Researcher: The target is a bacterial corrinoid adenosyltransferase.

Target sequence: MNKSQTCLSGKKLSKSEEIFEALGDLDELNACLGLARSFASKNLSQSILRQQDNLIEIGGFLSGMKKGNFLKEKTFDLEKEIKNLTQEKVKGFSRPGVNQVSAALHLARAVCRRLERRLVRLKKKPLKPLIVFFNSFSLYLFWLAKKEEKI

Starting minibinder: NIDPDEVDDLLVELAMNGGMDDPELAVIIGQLADFLSRIDDDDDDEMKPEDEKEFKELVKKLEDWMKKNQ

Co-folded model of the target and the binder:
Amino acid sequence: MNKSQTCLSGKKLSKSEEIFEALGDLDELNACLGLARSFASKNLSQSILRQQDNLIEIGGFLSGMKKGNFLKEKTFDLEKEIKNLTQEKVKGFSRPGVNQVSAALHLARAVCRRLERRLVRLKKKPLKPLIVFFNSFSLYLFWLAKKEEKI
Amino acid sequence: NIDPDEVDDLLVELAMNGGMDDPELAVIIGQLADFLSRIDDDDDDEMKPEDEKEFKELVKKLEDWMKKNQ
């Protein structure tokens, strides 16, 4: 049995416990996206739904049920989406949380960044493509929120 | 001294328990969530004085909302 432990204030976590915590963060991120969808337009809802499907696949990777070879393609798709979003010249001052969609997207971004930090702390090379994905996903959520704050 | 990670957890809890139905709270959640993401972009372990002031102001908005809606 080779569970390594993470030392926290008064408690130690094995690496398998840290993976479960990452899965918990992932579930939370997916829930925040679901909340954003409940307020979103049809087109935005479909875009978010596709990302929720990606997060389910990522859950399978994190739990050891599938390989991570899909991550490079999903990251490339995401980078393409970000490029399209940044080309839609956003003007004027942006107000985070001006509407419920924006608020939910900023909250999802905060959770996404927390998940990314946890994955980085695990220091496992097989997680590197996933860390790259979530770094891009955080940026995607930012630009989605910016777009929604202009309407 | 409030830990930003503890605020993150509170925001998720509020949002998932109907908090987004209140437009005023939604703004506060969005502003705090954006703030937390912005300070995470900095590599410093210590929060800058202007960021500490902003954080306190945003947390006070949340506390005032909670007090008004108890």

Modeller: Every structure and outcome here comes from prediction rather than measurement.

Researcher: Compare the D21N variant with the starting design: which is predicted to bind more tightly?

Modeller: Neither; they look equivalent. The binder's Asp21, in a loop, only grazes the target's Phe39 and Gln100, and asparagine just brushes Phe39. Binder Leu11 gains contact with target Leu107, but the lost charge seems to matter little at this peripheral site. We keep the starting design.

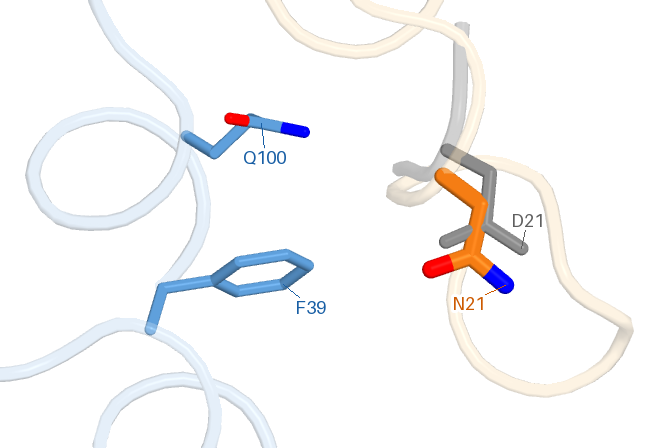
D21N beside target Phe39 and Gln100, with the old side chain in gray, the new one in orange and target residues in blue. The close-ups each come from a single predicted structure, whose polar contacts are dashed; a bond that most other predictions lack is treated as absent in the text.

Researcher: After S37W, is the binder expected to bind more or less avidly?

Modeller: Much less avidly, it seems. Ser37, in the binder's second helix, rests against target Arg109. Tryptophan keeps that contact, reaches Arg113 and hydrogen-bonds to Ser138. Elsewhere, binder Asp34 gains a salt bridge to target Arg109, while binder Asp5 loses its bridge to Arg117. The new contacts don't explain the drop, though the large ring may disturb how the helix sits. Serine stays.

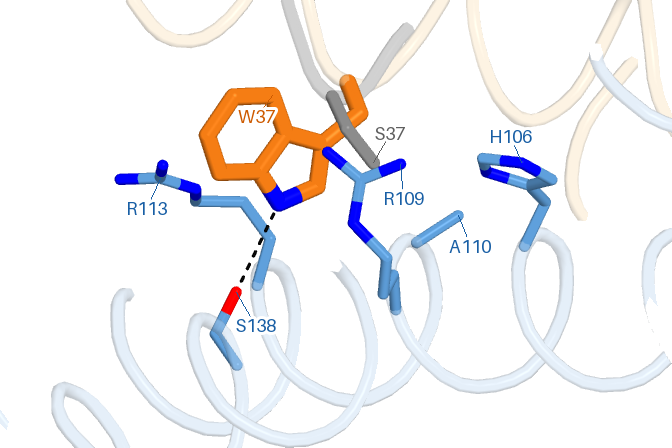
S37W with target Arg109, Arg113 and Ser138.

Researcher: What does M20W do to the predicted affinity?

Modeller: It lowers it sharply. The binder's loop residue Met20 nestles among the target's Leu35, Phe39, Ala103 and Ala104, and its backbone hydrogen-bonds to Gln100. With tryptophan, the binder cannot be placed reliably. This hydrophobic pocket probably has too little room for a rigid double ring, so the change is dropped.

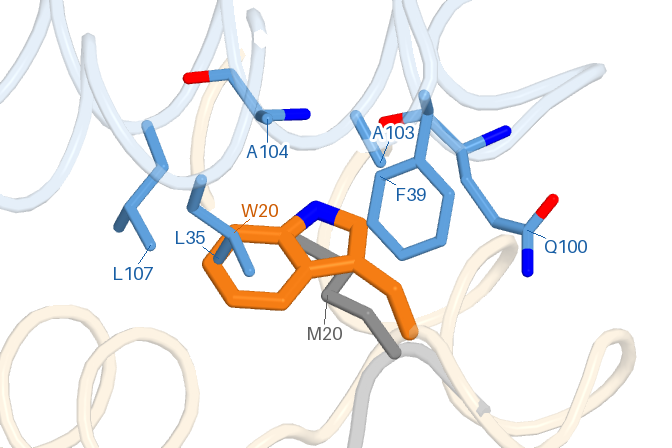
M20W laid onto the earlier design's pose, among target Leu35, Phe39, Ala103 and Ala104.

Researcher: What's the predicted binding outcome of Q31E?

Modeller: An improvement. Gln31, in the binder's second helix, only skims target Pro96. Glutamate settles against that proline and forms a salt bridge with Arg95. Binder Ser37 also gains a hydrogen bond to the backbone of target Ala110, while binder Asp40 lets go of Arg113. Putting a negative charge beside the arginine, with almost no change in shape, likely accounts for the gain. This becomes the best design so far.

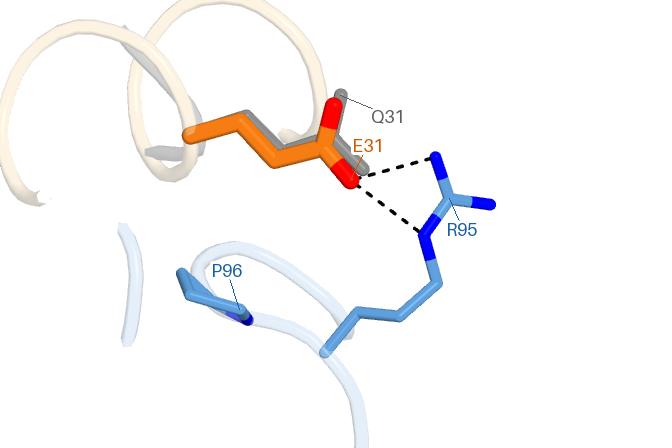
Q31E with target Arg95 and Pro96.

Researcher: Is M20L predicted to be favourable or unfavourable for binding?

Modeller: Favourable. Leucine keeps methionine's contacts with target Leu35, Phe39, Ala103 and Ala104 and the backbone hydrogen bond to Gln100, and now also leans on Gln100. Binder Asp21 gains a hydrogen bond to that glutamine, and binder Val27 pairs backbone to backbone with target Gly97, although binder Ile29 leaves Leu107. A compact, less flexible hydrophobic side chain may seat the loop better. M20L is carried forward alongside Q31E.

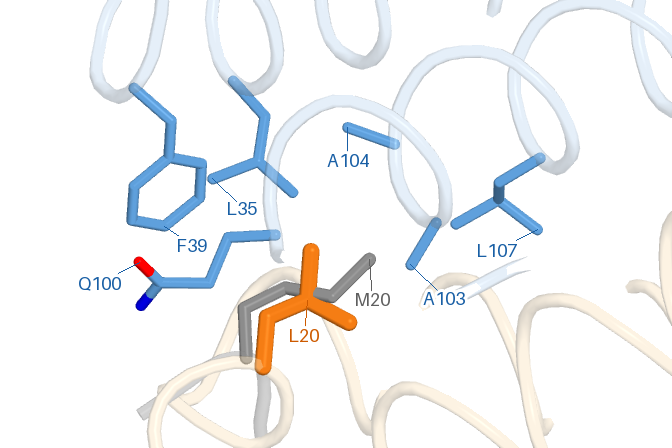
M20L among target Leu35, Phe39, Gln100, Ala103 and Ala104.

Researcher: Which should bind more tightly, the D21H variant or the best design so far?

Modeller: Neither; the predictions are about level. The binder's Asp21 gives up its hydrogen bond to target Gln100, and histidine lies against Phe39 instead. A ring contact may compensate for the polar one, or, as asparagine suggested, this position may simply contribute little. Aspartate stays.

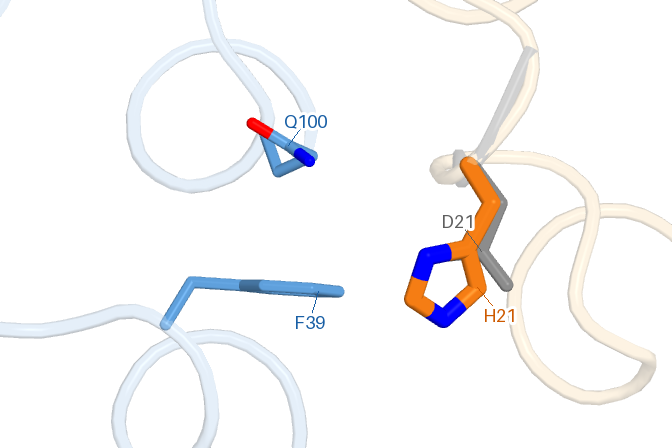
D21H beside target Phe39 and Gln100.

Researcher: Does I29M make the modelled binding more or less avid?

Modeller: Less avid, it seems. Ile29, in the binder's second helix, has only a glancing contact with target Ala103, and methionine makes no lasting contact. Binder Leu20 also stops leaning on target Gln100, and binder Ala33 loses Leu107. Isoleucine may therefore help hold its neighbours in position, which a more flexible chain does less well. We keep it.

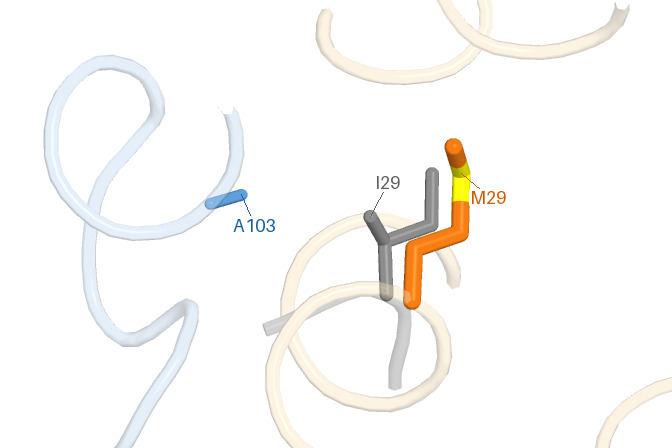
I29M near target Ala103.

Researcher: What is D40Y expected to do to affinity?

Modeller: Nothing meaningful; predicted affinity holds steady. The binder's Asp40, in the loop after the second helix, forms a salt bridge with target Arg117. Tyrosine gives that up and lies against Arg113, Arg114 and Arg117. Aromatic rings pair well with arginine side chains, so this may be an even trade. It is not adopted.

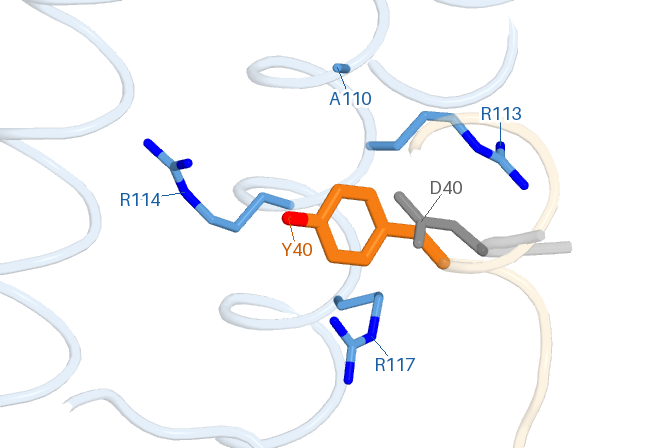
D40Y with target Arg113, Arg114 and Arg117.

Researcher: What's the predicted outcome of S37W now that the binder carries Q31E+M20L?

Modeller: A large reduction. Here the binder's Ser37 touches target Arg109 and hydrogen-bonds to the backbone of Ala110. Tryptophan again contacts Arg109, Arg113 and Ser138, but that backbone bond is gone, and binder Val12 loses target Cys32. The earlier drop came without that bond to lose, so bulk is the likelier shared cause. Serine remains.

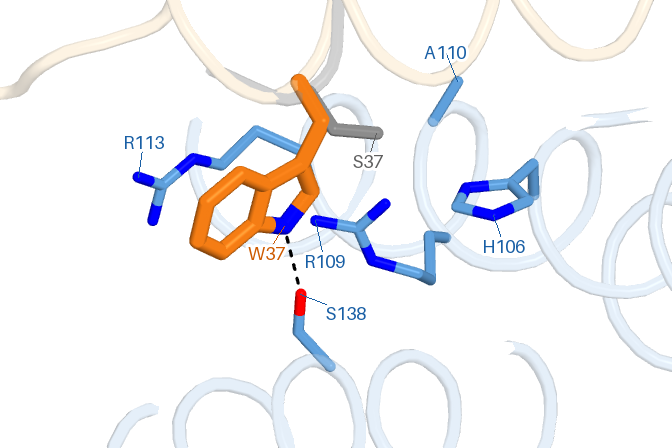
S37W with target Arg109, Ala110, Arg113 and Ser138.

Researcher: Is I39V favourable or unfavourable for modelled binding?

Modeller: Neither; it looks neutral. At this loop position in the binder, neither isoleucine nor valine holds a contact with the target. Removing one carbon away from the interface apparently matters little, and the best design so far stands.

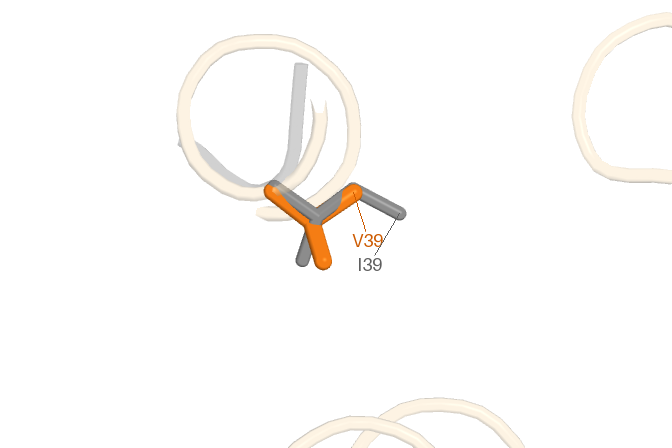
I39V, with no target residue close enough to be drawn.

Researcher: Compare the A33Y variant with the best design so far: which has the tighter predicted binding?

Modeller: The best design so far, by a wide margin. Ala33, in the binder's second helix, fits against target His106 and Leu107. With tyrosine the binder is placed differently, and the ring meets target Val120, Lys128 and Ile131 instead. The helix probably lies too close to the target in the original arrangement to admit a ring, so alanine is kept.

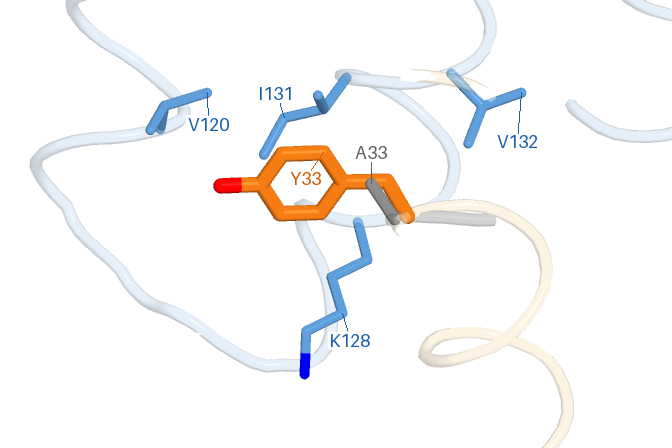
A33Y with the old binder laid onto the new pose, beside target Val120, Lys128 and Ile131.

Researcher: After A15W, should the binder bind more or less avidly?

Modeller: Far less avidly, the prediction suggests. Ala15, in the binder's first helix, lightly touches target Leu35 and Leu107, and the tryptophan variant has no dependable placement on the target. Light contact need not mean spare room: the gap probably fits a methyl group but nothing this large. The change is discarded.

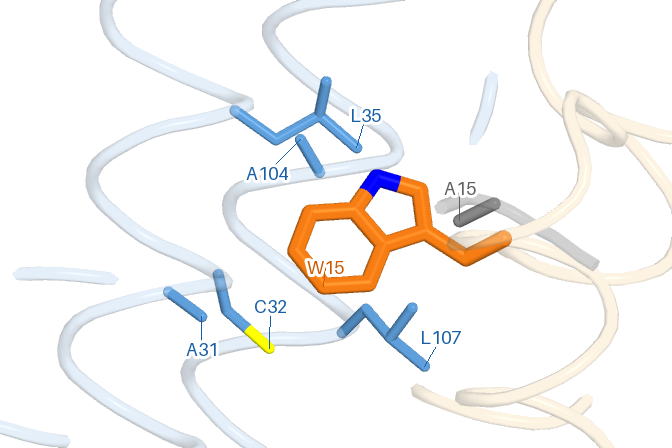
A15W near target Leu35 and Leu107.

Researcher: What does D8L do to the computed affinity?

Modeller: It raises it. Asp8, in the binder's first helix, forms a salt bridge with target Arg114. Leucine instead covers Ala110 and Val111 while still touching Arg114. Binder Asp5 moves its salt bridge from target Arg117 to Arg114 and adds a backbone hydrogen bond there, and binder Ile29 regains Leu107. The likely benefit is that nonpolar surface gets buried while the arginine still has acidic partners. D8L joins Q31E+M20L in the best design so far.

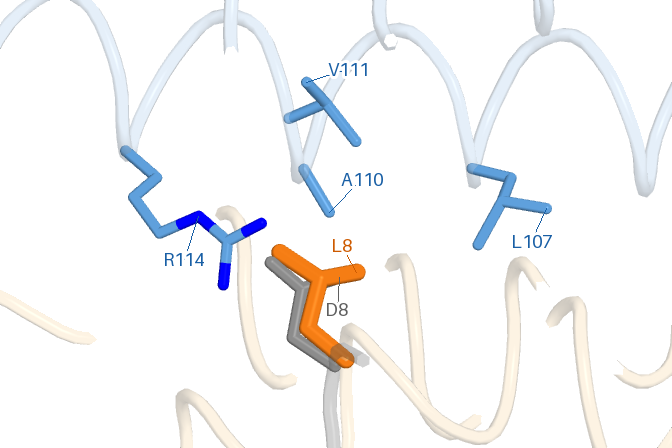
D8L with target Ala110, Val111 and Arg114.

Researcher: What binding outcome is predicted for L20E?

Modeller: A steep reduction. The binder's Leu20 fills the pocket formed by target Leu35, Phe39, Ala103 and Ala104. With glutamate the binder shifts to another pose, where the new residue forms salt bridges with target Arg109 and Arg113, touches Leu139 and Phe142, and makes a backbone hydrogen bond to Trp143. Burying a charge in the hydrophobic pocket is presumably too costly, and these contacts do not make up for leaving it. Leucine stays.

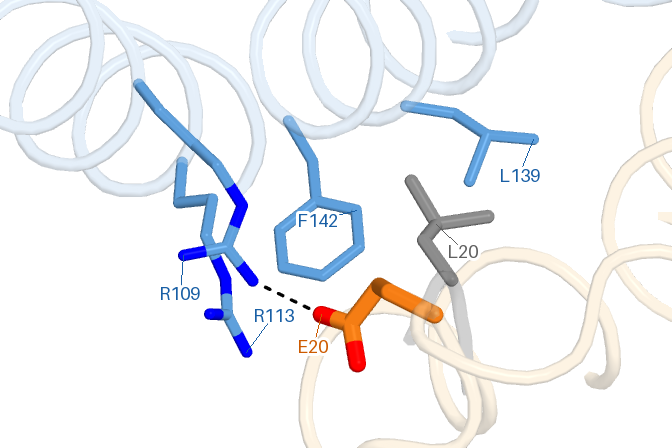
L20E with the old binder laid onto the new pose, beside target Arg109, Arg113, Leu139 and Phe142.

Researcher: Is A33S expected to be favourable or unfavourable?

Modeller: Neither; predicted binding is about the same. Serine keeps alanine's contact with target His106 but not with Leu107, which binder Leu11 also loses. Taken with the tyrosine result, this suggests that smallness matters more here than strict hydrophobicity. We stay with alanine.

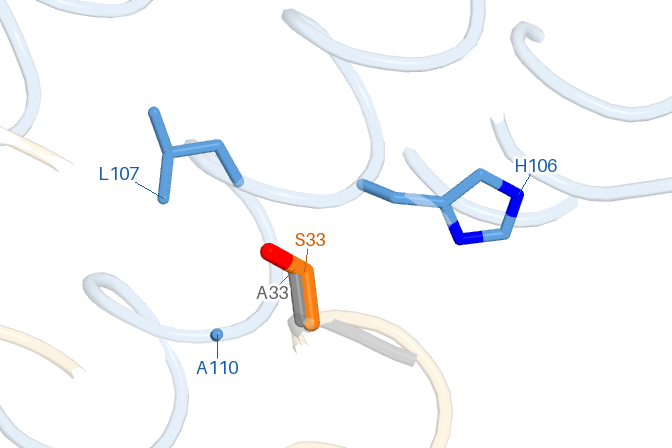
A33S beside target His106 and Leu107.

Researcher: Between the V12Q variant and the best design so far, which is modelled to bind more tightly?

Modeller: Neither stands out. Val12, in the binder's first helix, touches target Glu28, Cys32 and Leu107. Glutamine keeps only Leu107 and adds Val111, while binder Leu11 and Ile29 both lose Leu107. Those losses don't explain the level result, though glutamine's methylene groups may partly stand in for valine. Valine is retained.

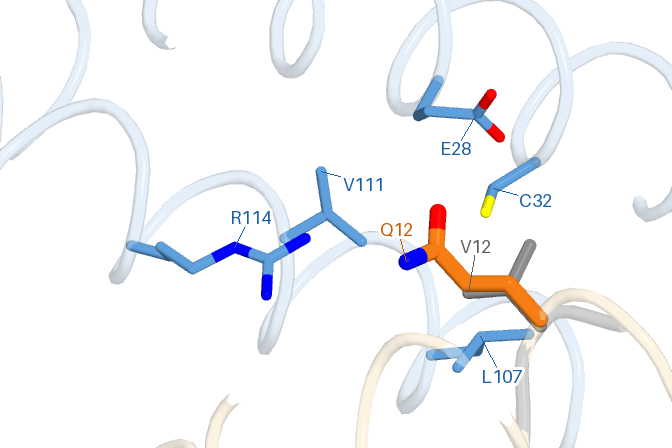
V12Q among target Glu28, Cys32, Leu107 and Val111.

Researcher: Is binding predicted to be more or less avid after D34E?

Modeller: Apparently neither; it looks unchanged. Asp34, in the binder's second helix, sits against target Pro96 and His106 and forms a salt bridge with Arg109. The longer glutamate keeps the proline and histidine contacts but loses the bridge, which therefore seems dispensable. Aspartate stays.

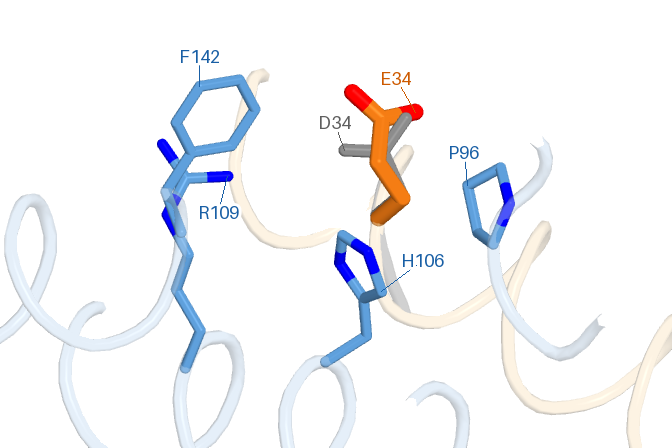
D34E with target Pro96, His106 and Arg109.

Researcher: And what does D34G do to the expected affinity?

Modeller: It lowers it. Glycine loses target Pro96 and Arg109 and only brushes His106. Binder Ser37 gains a backbone hydrogen bond to target Arg109, but binder Val27 and Glu31 both lose target Arg95, and Val27 loses its backbone bond to Gly97. Since glutamate gave up the Arg109 bridge harmlessly, the likelier causes are the missing side-chain bulk and glycine's tendency to loosen a helix. The change is not kept.

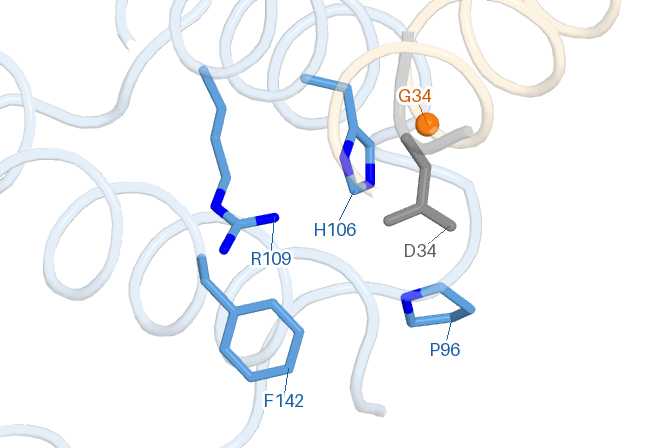
D34G with target Pro96, His106 and Arg109.

Researcher: Which design is best overall?

Modeller: The one carrying D8L+M20L+Q31E. It is predicted to bind far better than the starting design, and its interface is modelled with confidence.

Final sequence: NIDPDEVLDLLVELAMNGGLDDPELAVIIGELADFLSRIDDDDDDEMKPEDEKEFKELVKKLEDWMKKNQ

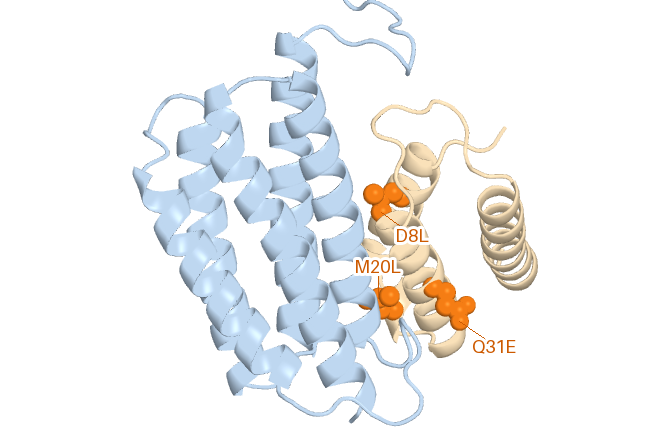
The whole final complex, with the target in pale blue, the binder in pale orange and the side chains that differ from the start as orange spheres.

Researcher: What does this target want from a binder?

Modeller: The predictions favour well-fitted hydrophobic side chains with acidic residues around them. Binder position 20 does best with leucine, of the residues tried, in the pocket of target Leu35, Phe39, Ala103 and Ala104. Leucine at binder position 8 covers target Ala110 and Val111. Binder Leu11, Val12, Met16 and Ile29 extend the nonpolar contact across target Cys32, Leu35 and Leu107, with isoleucine preferred to methionine at 29.

Among charges, they favour glutamate at binder position 31 facing target Arg95, and the final design also pairs binder Asp5 and Asp9 with Arg114 and Asp41 with Arg117. Not every salt bridge appears necessary: those from binder positions 8, 34 and 40 can each be replaced or lost without a predicted penalty. Position 34 does seem to need a side chain against target Pro96 and His106, while binder positions 12, 21, 39 and 40 tolerate the changes tried.

Finally, they favour keeping binder positions 15, 33 and 37 small. Avoid large aromatic rings there or at 20, a negative charge at 20, and glycine at 34.